Designing a nanobody against nitrogen regulatory protein P-II

The target is nitrogen regulatory protein P-II: MHHRKRIEIVVERVRADDVTDLLDRLGATGWTILPVLSGRGRRGVRLGGDLSGVLDNVVIVCIASEAVTARVLDASDELLGARPAIVSITDCTVLRADHF

The starting nanobody, numbered sequentially along its chain, is: EVQLVESGGGLVQAGGSLRLFCAASGFTFSEYLMAWLRQAPGKRREWVADISTSGEIDYADSVKDRFTISRDNAKNTVSLQMNSLKPEDTAIYFCARYYLGPTIILTAPNPENRYWGQGTQVTVSS

Computed backbone of the complex, before any changes:
Amino acid sequence: MHHRKRIEIVVERVRADDVTDLLDRLGATGWTILPVLSGRGRRGVRLGGDLSGVLDNVVIVCIASEAVTARVLDASDELLGARPAIVSITDCTVLRADHF
Amino acid sequence: EVQLVESGGGLVQAGGSLRLFCAASGFTFSEYLMAWLRQAPGKRREWVADISTSGEIDYADSVKDRFTISRDNAKNTVSLQMNSLKPEDTAIYFCARYYLGPTIILTAPNPENRYWGQGTQVTVSS
Repeated sequence: MHHRKRIEIVVERVRADDVTDLLDRLGATGWTILPVLSGRGRRGVRLGGDLSGVLDNVVIVCIASEAVTARVLDASDELLGARPAIVSITDCTVLRADHF
Repeated sequence: EVQLVESGGGLVQAGGSLRLFCAASGFTFSEYLMAWLRQAPGKRREWVADISTSGEIDYADSVKDRFTISRDNAKNTVSLQMNSLKPEDTAIYFCARYYLGPTIILTAPNPENRYWGQGTQVTVSS
């Protein structure tokens, strides 16, 4: 049993490929993209719903080492400063460390 | 006030060795992943080595087997032993800390989760 981080990134769909490319460059071994059906934010950030077909949000999930997670924190300033995004990071335990 | 002060840099011939030190203060050192980053002129800052709160270590491929990171939680220090130095190792080396606690939520840039010092210059001559 091995300790890892679960990284969740809520981002506009049009930015998803940029985020997954970044995760790959930072040494992430895998990620999953989940669609967002709907959401509500404090300042009217829309998660889900589509007036033009390009503004849907997704959640990108990545299980990563502490080292990869630190690299994500280093890179997240660029993503968070450019467009709305939410990065959440929590602890998790994995059964097969060499897979993550 | 959070402080990370790097030392031990200098000029060395290729094949030589240097040991860098980082003295930390102003925070609970044992709760942070510690790392060494480096930045050569005209290049992006790159990850060199890190050591987690539990002592797990990772190295960039370019320095693996030549560099050794270690930490001393009693003295609030992290060090980087650099052997078999090459001219491409020439850079400013920064000590960095990262808080990766049980839960982090970011909606804007958060400098409090990460911090690095002013750096120490390493120059490897051929």

All structures and binding changes here are computed predictions, not laboratory observations.

Is Ser52→His, in the binder's CDR2, a good idea or a bad one? A bad one: predicted binding drops sharply. Serine rests against the target's Glu66, whereas the histidine variant finds no reliable placement. The ring may be too bulky for this spot.

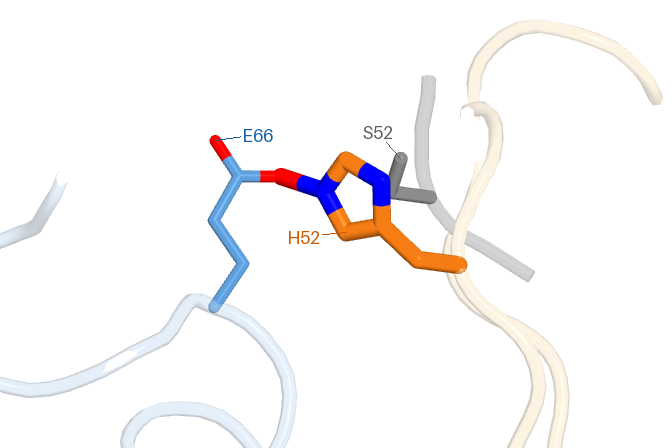
Ser52→His beside target Glu66, with the old side chain gray, the new one orange and the target residue blue. Only one of the repeated predictions is pictured each time, with dashes for its possible hydrogen bonds; a bond that most other predictions lack is treated as absent in the text.

Does Ile104→Val, in CDR3, strengthen binding? Yes, predicted binding improves, and this variant becomes the parent sequence. Both residues pack against the target's Ile89 and share a backbone hydrogen bond with it. Elsewhere, target Asp74 gains contact with binder Trp47 but loses its polar links to binder Arg114. Valine may fit more easily while keeping the beta branching that suits an extended backbone.

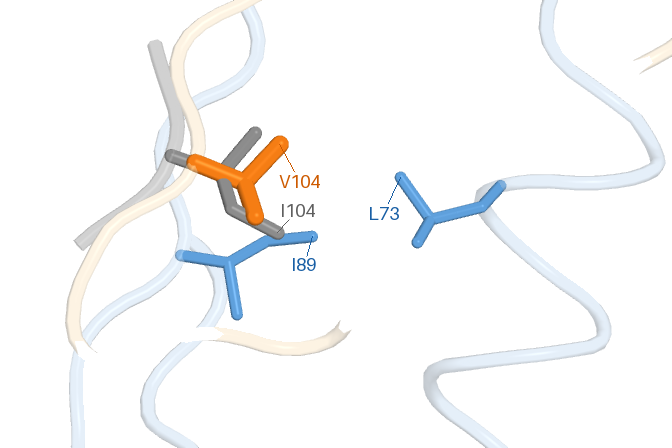
Ile104→Val with target Leu73 and Ile89.

Suppose you order the Val104→Phe variant: should it bind better or worse than the parent sequence? Far worse, the prediction says. Valine's pairing with target Ile89 gives way to no dependable binding arrangement, perhaps because the aromatic ring crowds the two backbones apart.

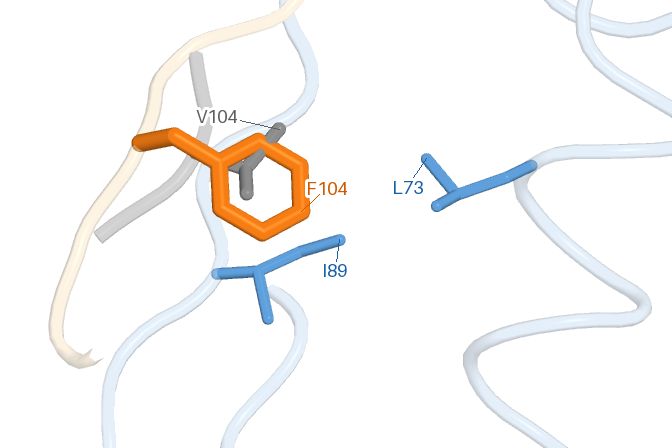
Val104→Phe with target Leu73 and Ile89.

What about Pro102→Glu in CDR3, good idea or bad? Bad; modelled binding falls steeply. Proline makes a backbone hydrogen bond with the target's Asp91, but the variant cannot be placed with confidence. Glutamate plausibly loosens the loop and brings a negative charge toward another.

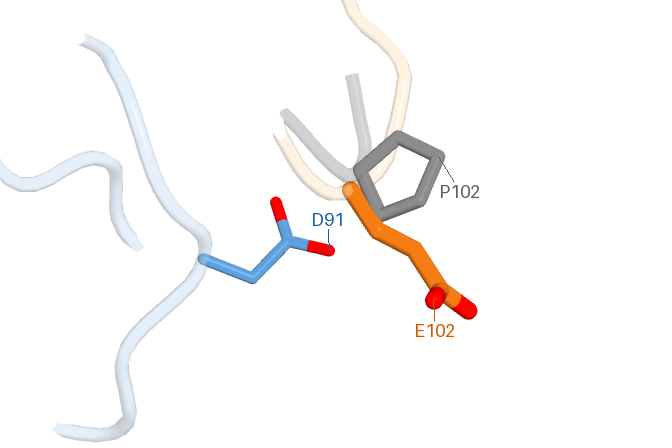
Pro102→Glu with target Asp91.

Does Val104→Met tighten the binder's hold? No, predicted binding gets much weaker. The backbone bond to target Ile89 survives, but the side chain packs against target Leu73 instead. A long, flexible residue seems a poor replacement for a compact, branched one.

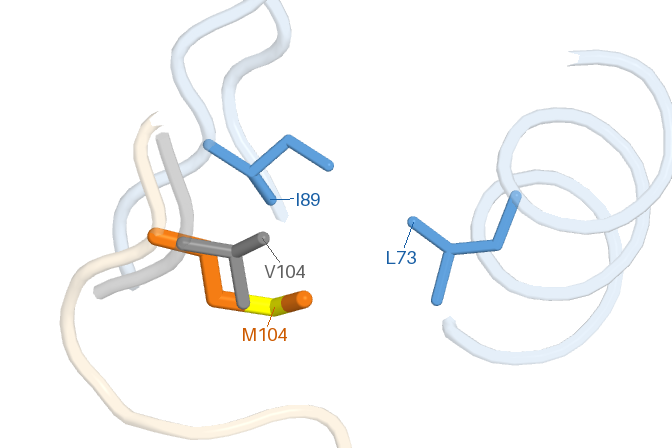
Val104→Met with target Leu73 and Ile89.

Would a binder with Asn113→Gln in CDR3 do better or worse? Worse; expected binding drops. Either amide only grazes the target's Leu73, so direct contacts do not explain the result, though binder Trp47 does lose its packing against target Asp74.

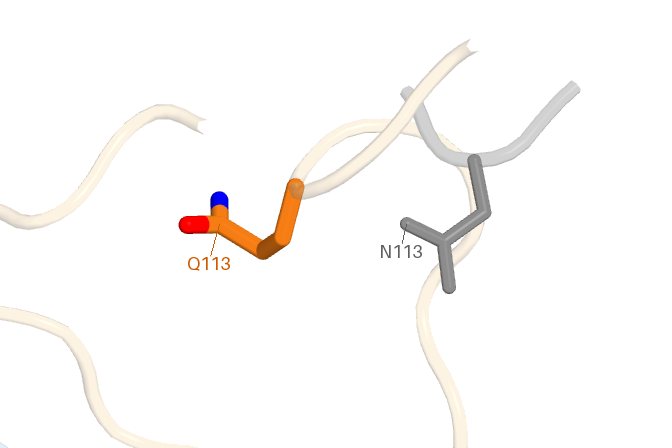
Asn113→Gln, with the old binder laid onto the new pose and no target residue near enough to draw.

Is Ala108→Lys, also in CDR3, a good idea or a bad one? A good one: predicted affinity rises, and the substitution joins Val104 in the parent sequence. Both residues merely brush target Leu80. Binder Arg114 regains a hydrogen bond to the backbone of target Asp74, while binder Thr107 leaves target Ile86. Positive charge might suit this acidic helix, but the contacts offer no clear explanation.

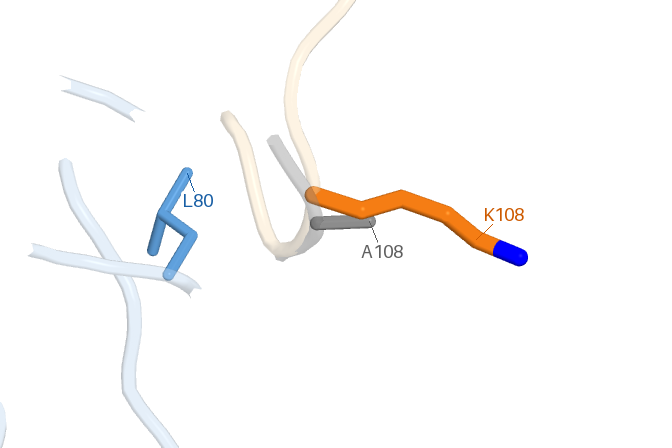
Ala108→Lys with target Leu80.

Does Leu106→Val in CDR3 strengthen binding? No, computed binding weakens. The backbone hydrogen bond with target Val87 remains, but packing against target Leu80 disappears. Valine is probably too short to reach, and contacts gained elsewhere apparently do not compensate.

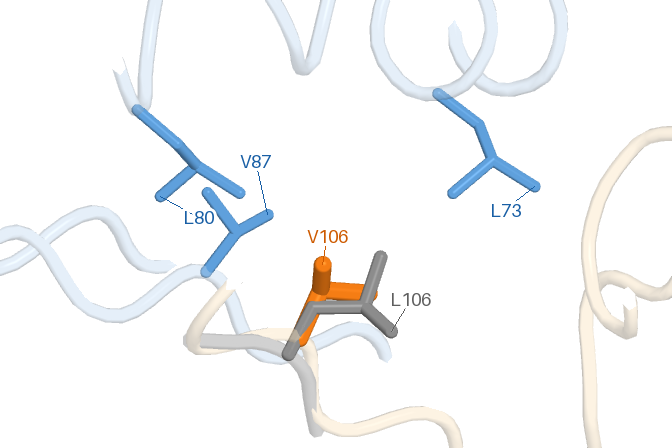
Leu106→Val with target Leu73, Leu80 and Val87.

If you order the CDR3 variant Tyr98→Leu, should you expect better or worse binding? Much worse, by prediction. Tyrosine lies against Ala70, Leu73 and Asp74 of the target's helix and hydrogen-bonds to Asp74. The variant has no convincing bound structure, suggesting that the ring, its hydroxyl or both matter.

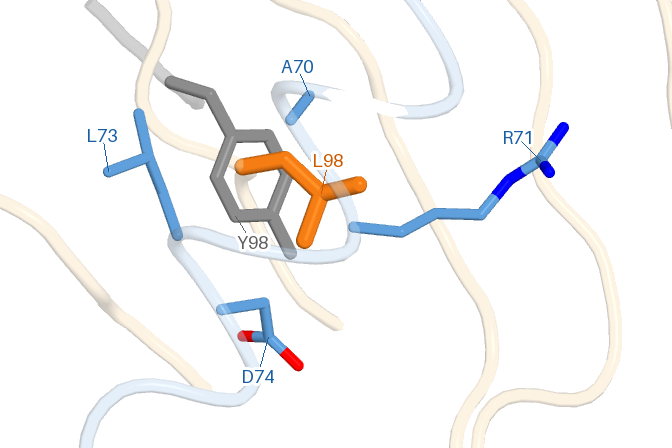
Tyr98→Leu with target Ala70, Arg71, Leu73 and Asp74.

Take Pro102→Tyr in the binder: good idea or bad? Bad, with a large predicted loss. Proline's backbone bond to target Asp91 is replaced by no trustworthy placement. Since neutral tyrosine fares like glutamate, losing proline's constraint on the loop is a likelier shared cause than charge.

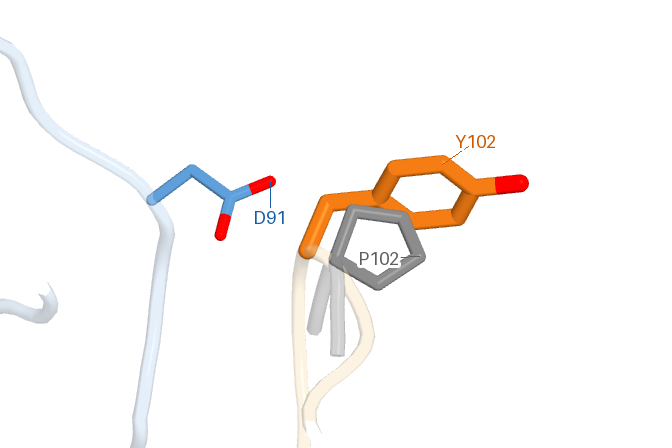
Pro102→Tyr with target Asp91.

Does Tyr99→Trp in CDR3 make binding stronger? No, it is predicted to weaken. Neither ring does more than skim target Leu73. Binder Leu100 gains packing there, while binder Arg114 loses packing against target Leu73 and Asp74, so the larger ring may act indirectly by shifting the loop.

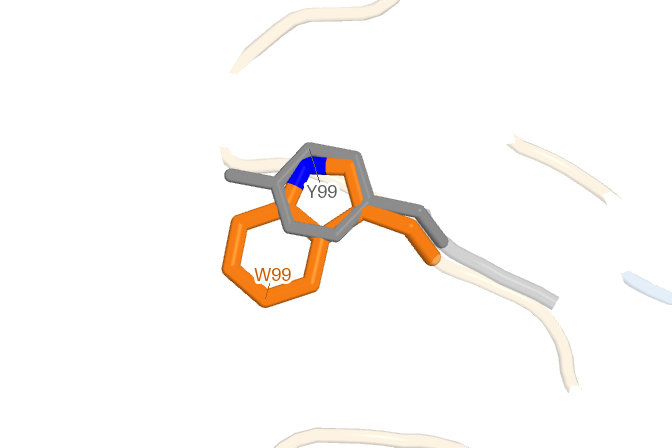
Tyr99→Trp, with no target residue near enough to draw.

Would the CDR3 variant Leu100→Met bind better or worse than the parent sequence? Better; predicted binding improves, and the substitution is carried forward. Methionine keeps leucine's backbone hydrogen bond to target Lys5 and its packing against target Lys5, Glu66, Thr69 and Ala70. Although some contacts elsewhere lapse, binder Thr53 gains hydrogen bonds and packing with Glu66. Methionine's flexibility may let CDR2 settle closer.

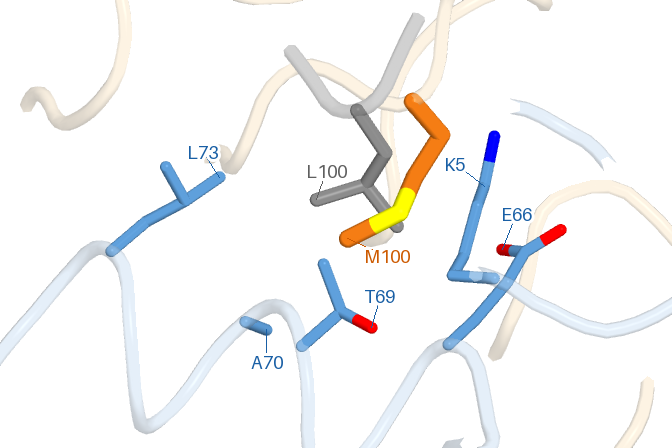
Leu100→Met with target Lys5, Glu66, Thr69, Ala70 and Leu73.

Is Val104→Trp a good or a bad idea for the binder? Bad; modelled affinity falls sharply. Tryptophan retains valine's contacts with target Ile89 and adds target Leu73, but binder Trp47 and Pro109 lose contacts along the target's helix. Accommodating the bulk here seems to disturb packing elsewhere.

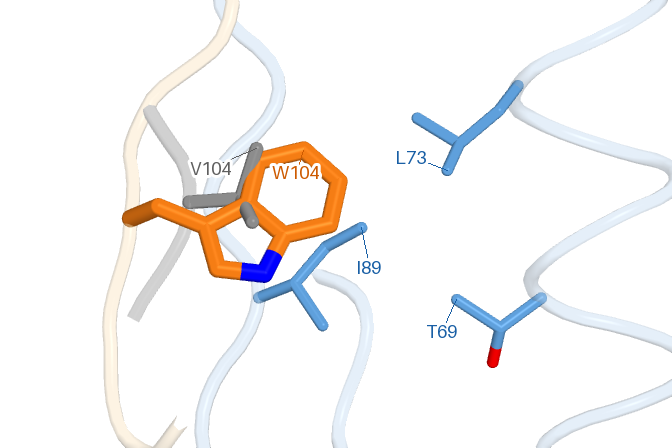
Val104→Trp with target Thr69, Leu73 and Ile89.

Does Arg114→Lys in CDR3 strengthen binding? No, predicted binding stays about the same, and the parent sequence keeps arginine. Both residues form a salt bridge with target Asp77, pack against target Asp74 and hydrogen-bond to its backbone. Either long, positive side chain appears to serve.

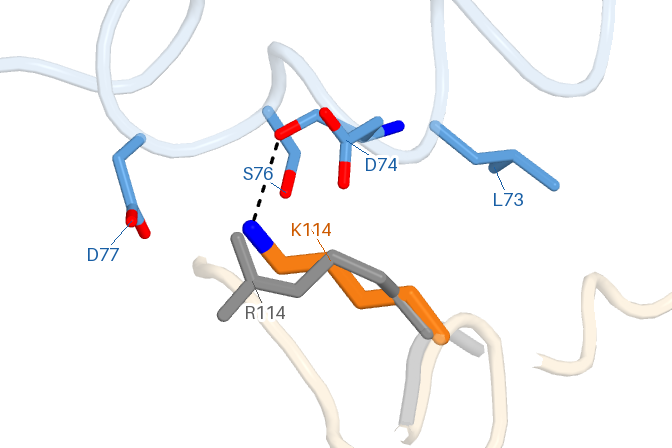
Arg114→Lys with target Leu73, Asp74, Ser76 and Asp77.

Suppose you order Asp50→Tyr, in CDR2: better or worse? Worse; computed binding drops. The trial trades a salt bridge with target Arg71 for packing against target Ala67, Ala70 and Arg71, while binder Trp47 loses target Ala70 and Asp74. The ring probably cannot repay the lost charge pair and its neighbor's lost contacts.

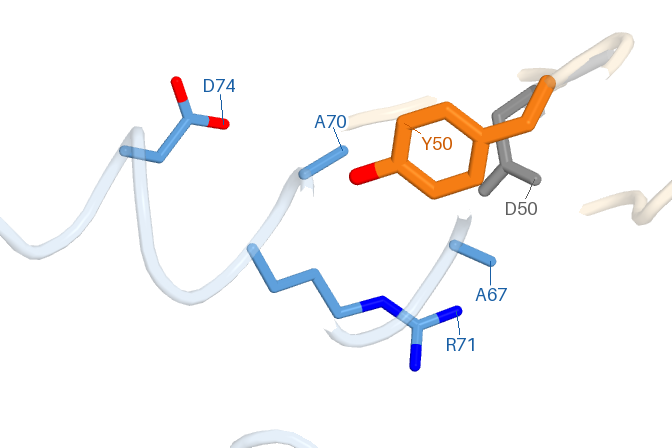
Asp50→Tyr with target Ala67, Ala70, Arg71 and Asp74.

How about Tyr98→Thr in the binder, good idea or bad? Bad; predicted binding falls a long way. Tyrosine spans target Ala70, Leu73 and Asp74, whereas the variant has no reliable docking position. Threonine offers a hydroxyl, but presumably lacks the ring's reach and surface.

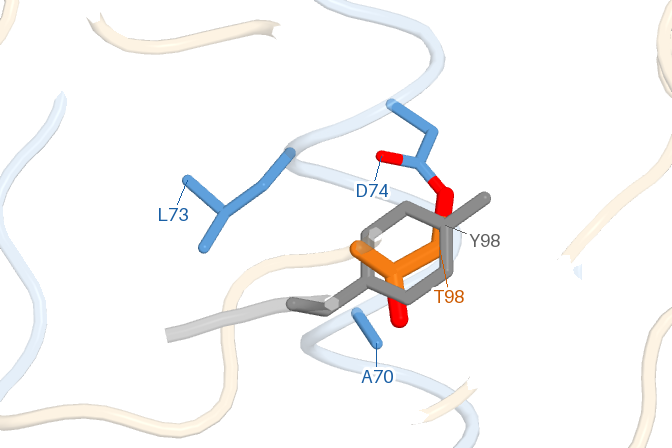
Tyr98→Thr with target Ala70, Leu73 and Asp74.

Does Ile105→Tyr in CDR3 strengthen binding? No, binding is expected to become much weaker. Isoleucine lightly touches target Ile86, Val87 and Ser88. Tyrosine packs against Ile86, but binder Trp47 loses target Ala70 and Asp74. The new contact may come at the price of shifting the binder.

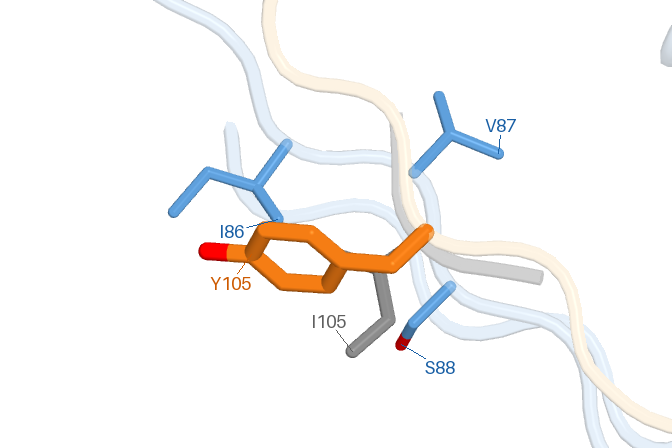
Ile105→Tyr with target Ile86, Val87 and Ser88.

The best design overall carries Ile104→Val, Ala108→Lys and Leu100→Met. It is predicted to bind far better than the starting nanobody, with moderate confidence in the modelled interface.

Its sequence is: EVQLVESGGGLVQAGGSLRLFCAASGFTFSEYLMAWLRQAPGKRREWVADISTSGEIDYADSVKDRFTISRDNAKNTVSLQMNSLKPEDTAIYFCARYYMGPTVILTKPNPENRYWGQGTQVTVSS

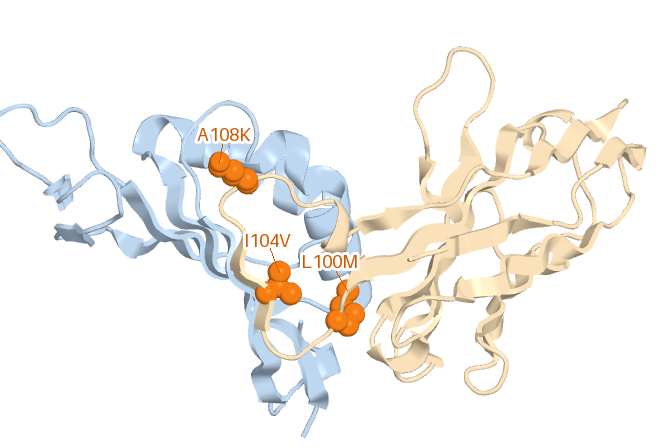
The final complex, with the target pale blue, the binder pale orange and the substituted side chains as orange spheres.

So what does this target want from a binder? The predictions favor a CDR3 whose backbone pairs with the target's strand at Val87, Ile89 and Asp91. Along that stretch of the binder, they prefer proline at 102, compact valine at 104, isoleucine over tyrosine at 105, and a leucine at 106 long enough to reach target Leu80.

Against the target's helix, they favor tyrosine at binder position 98, flexible methionine at 100, an acid at 50 facing target Arg71, and either arginine or lysine at 114 facing target Asp77. Lysine at 108 also helps, for unclear reasons. They argue against bulk at binder positions 52 and 104, and against enlarging even the lightly engaged Tyr99 and Asn113. Be wary, too, of an aromatic ring that adds a local contact while pulling the binder's Trp47 away from its partners on the helix.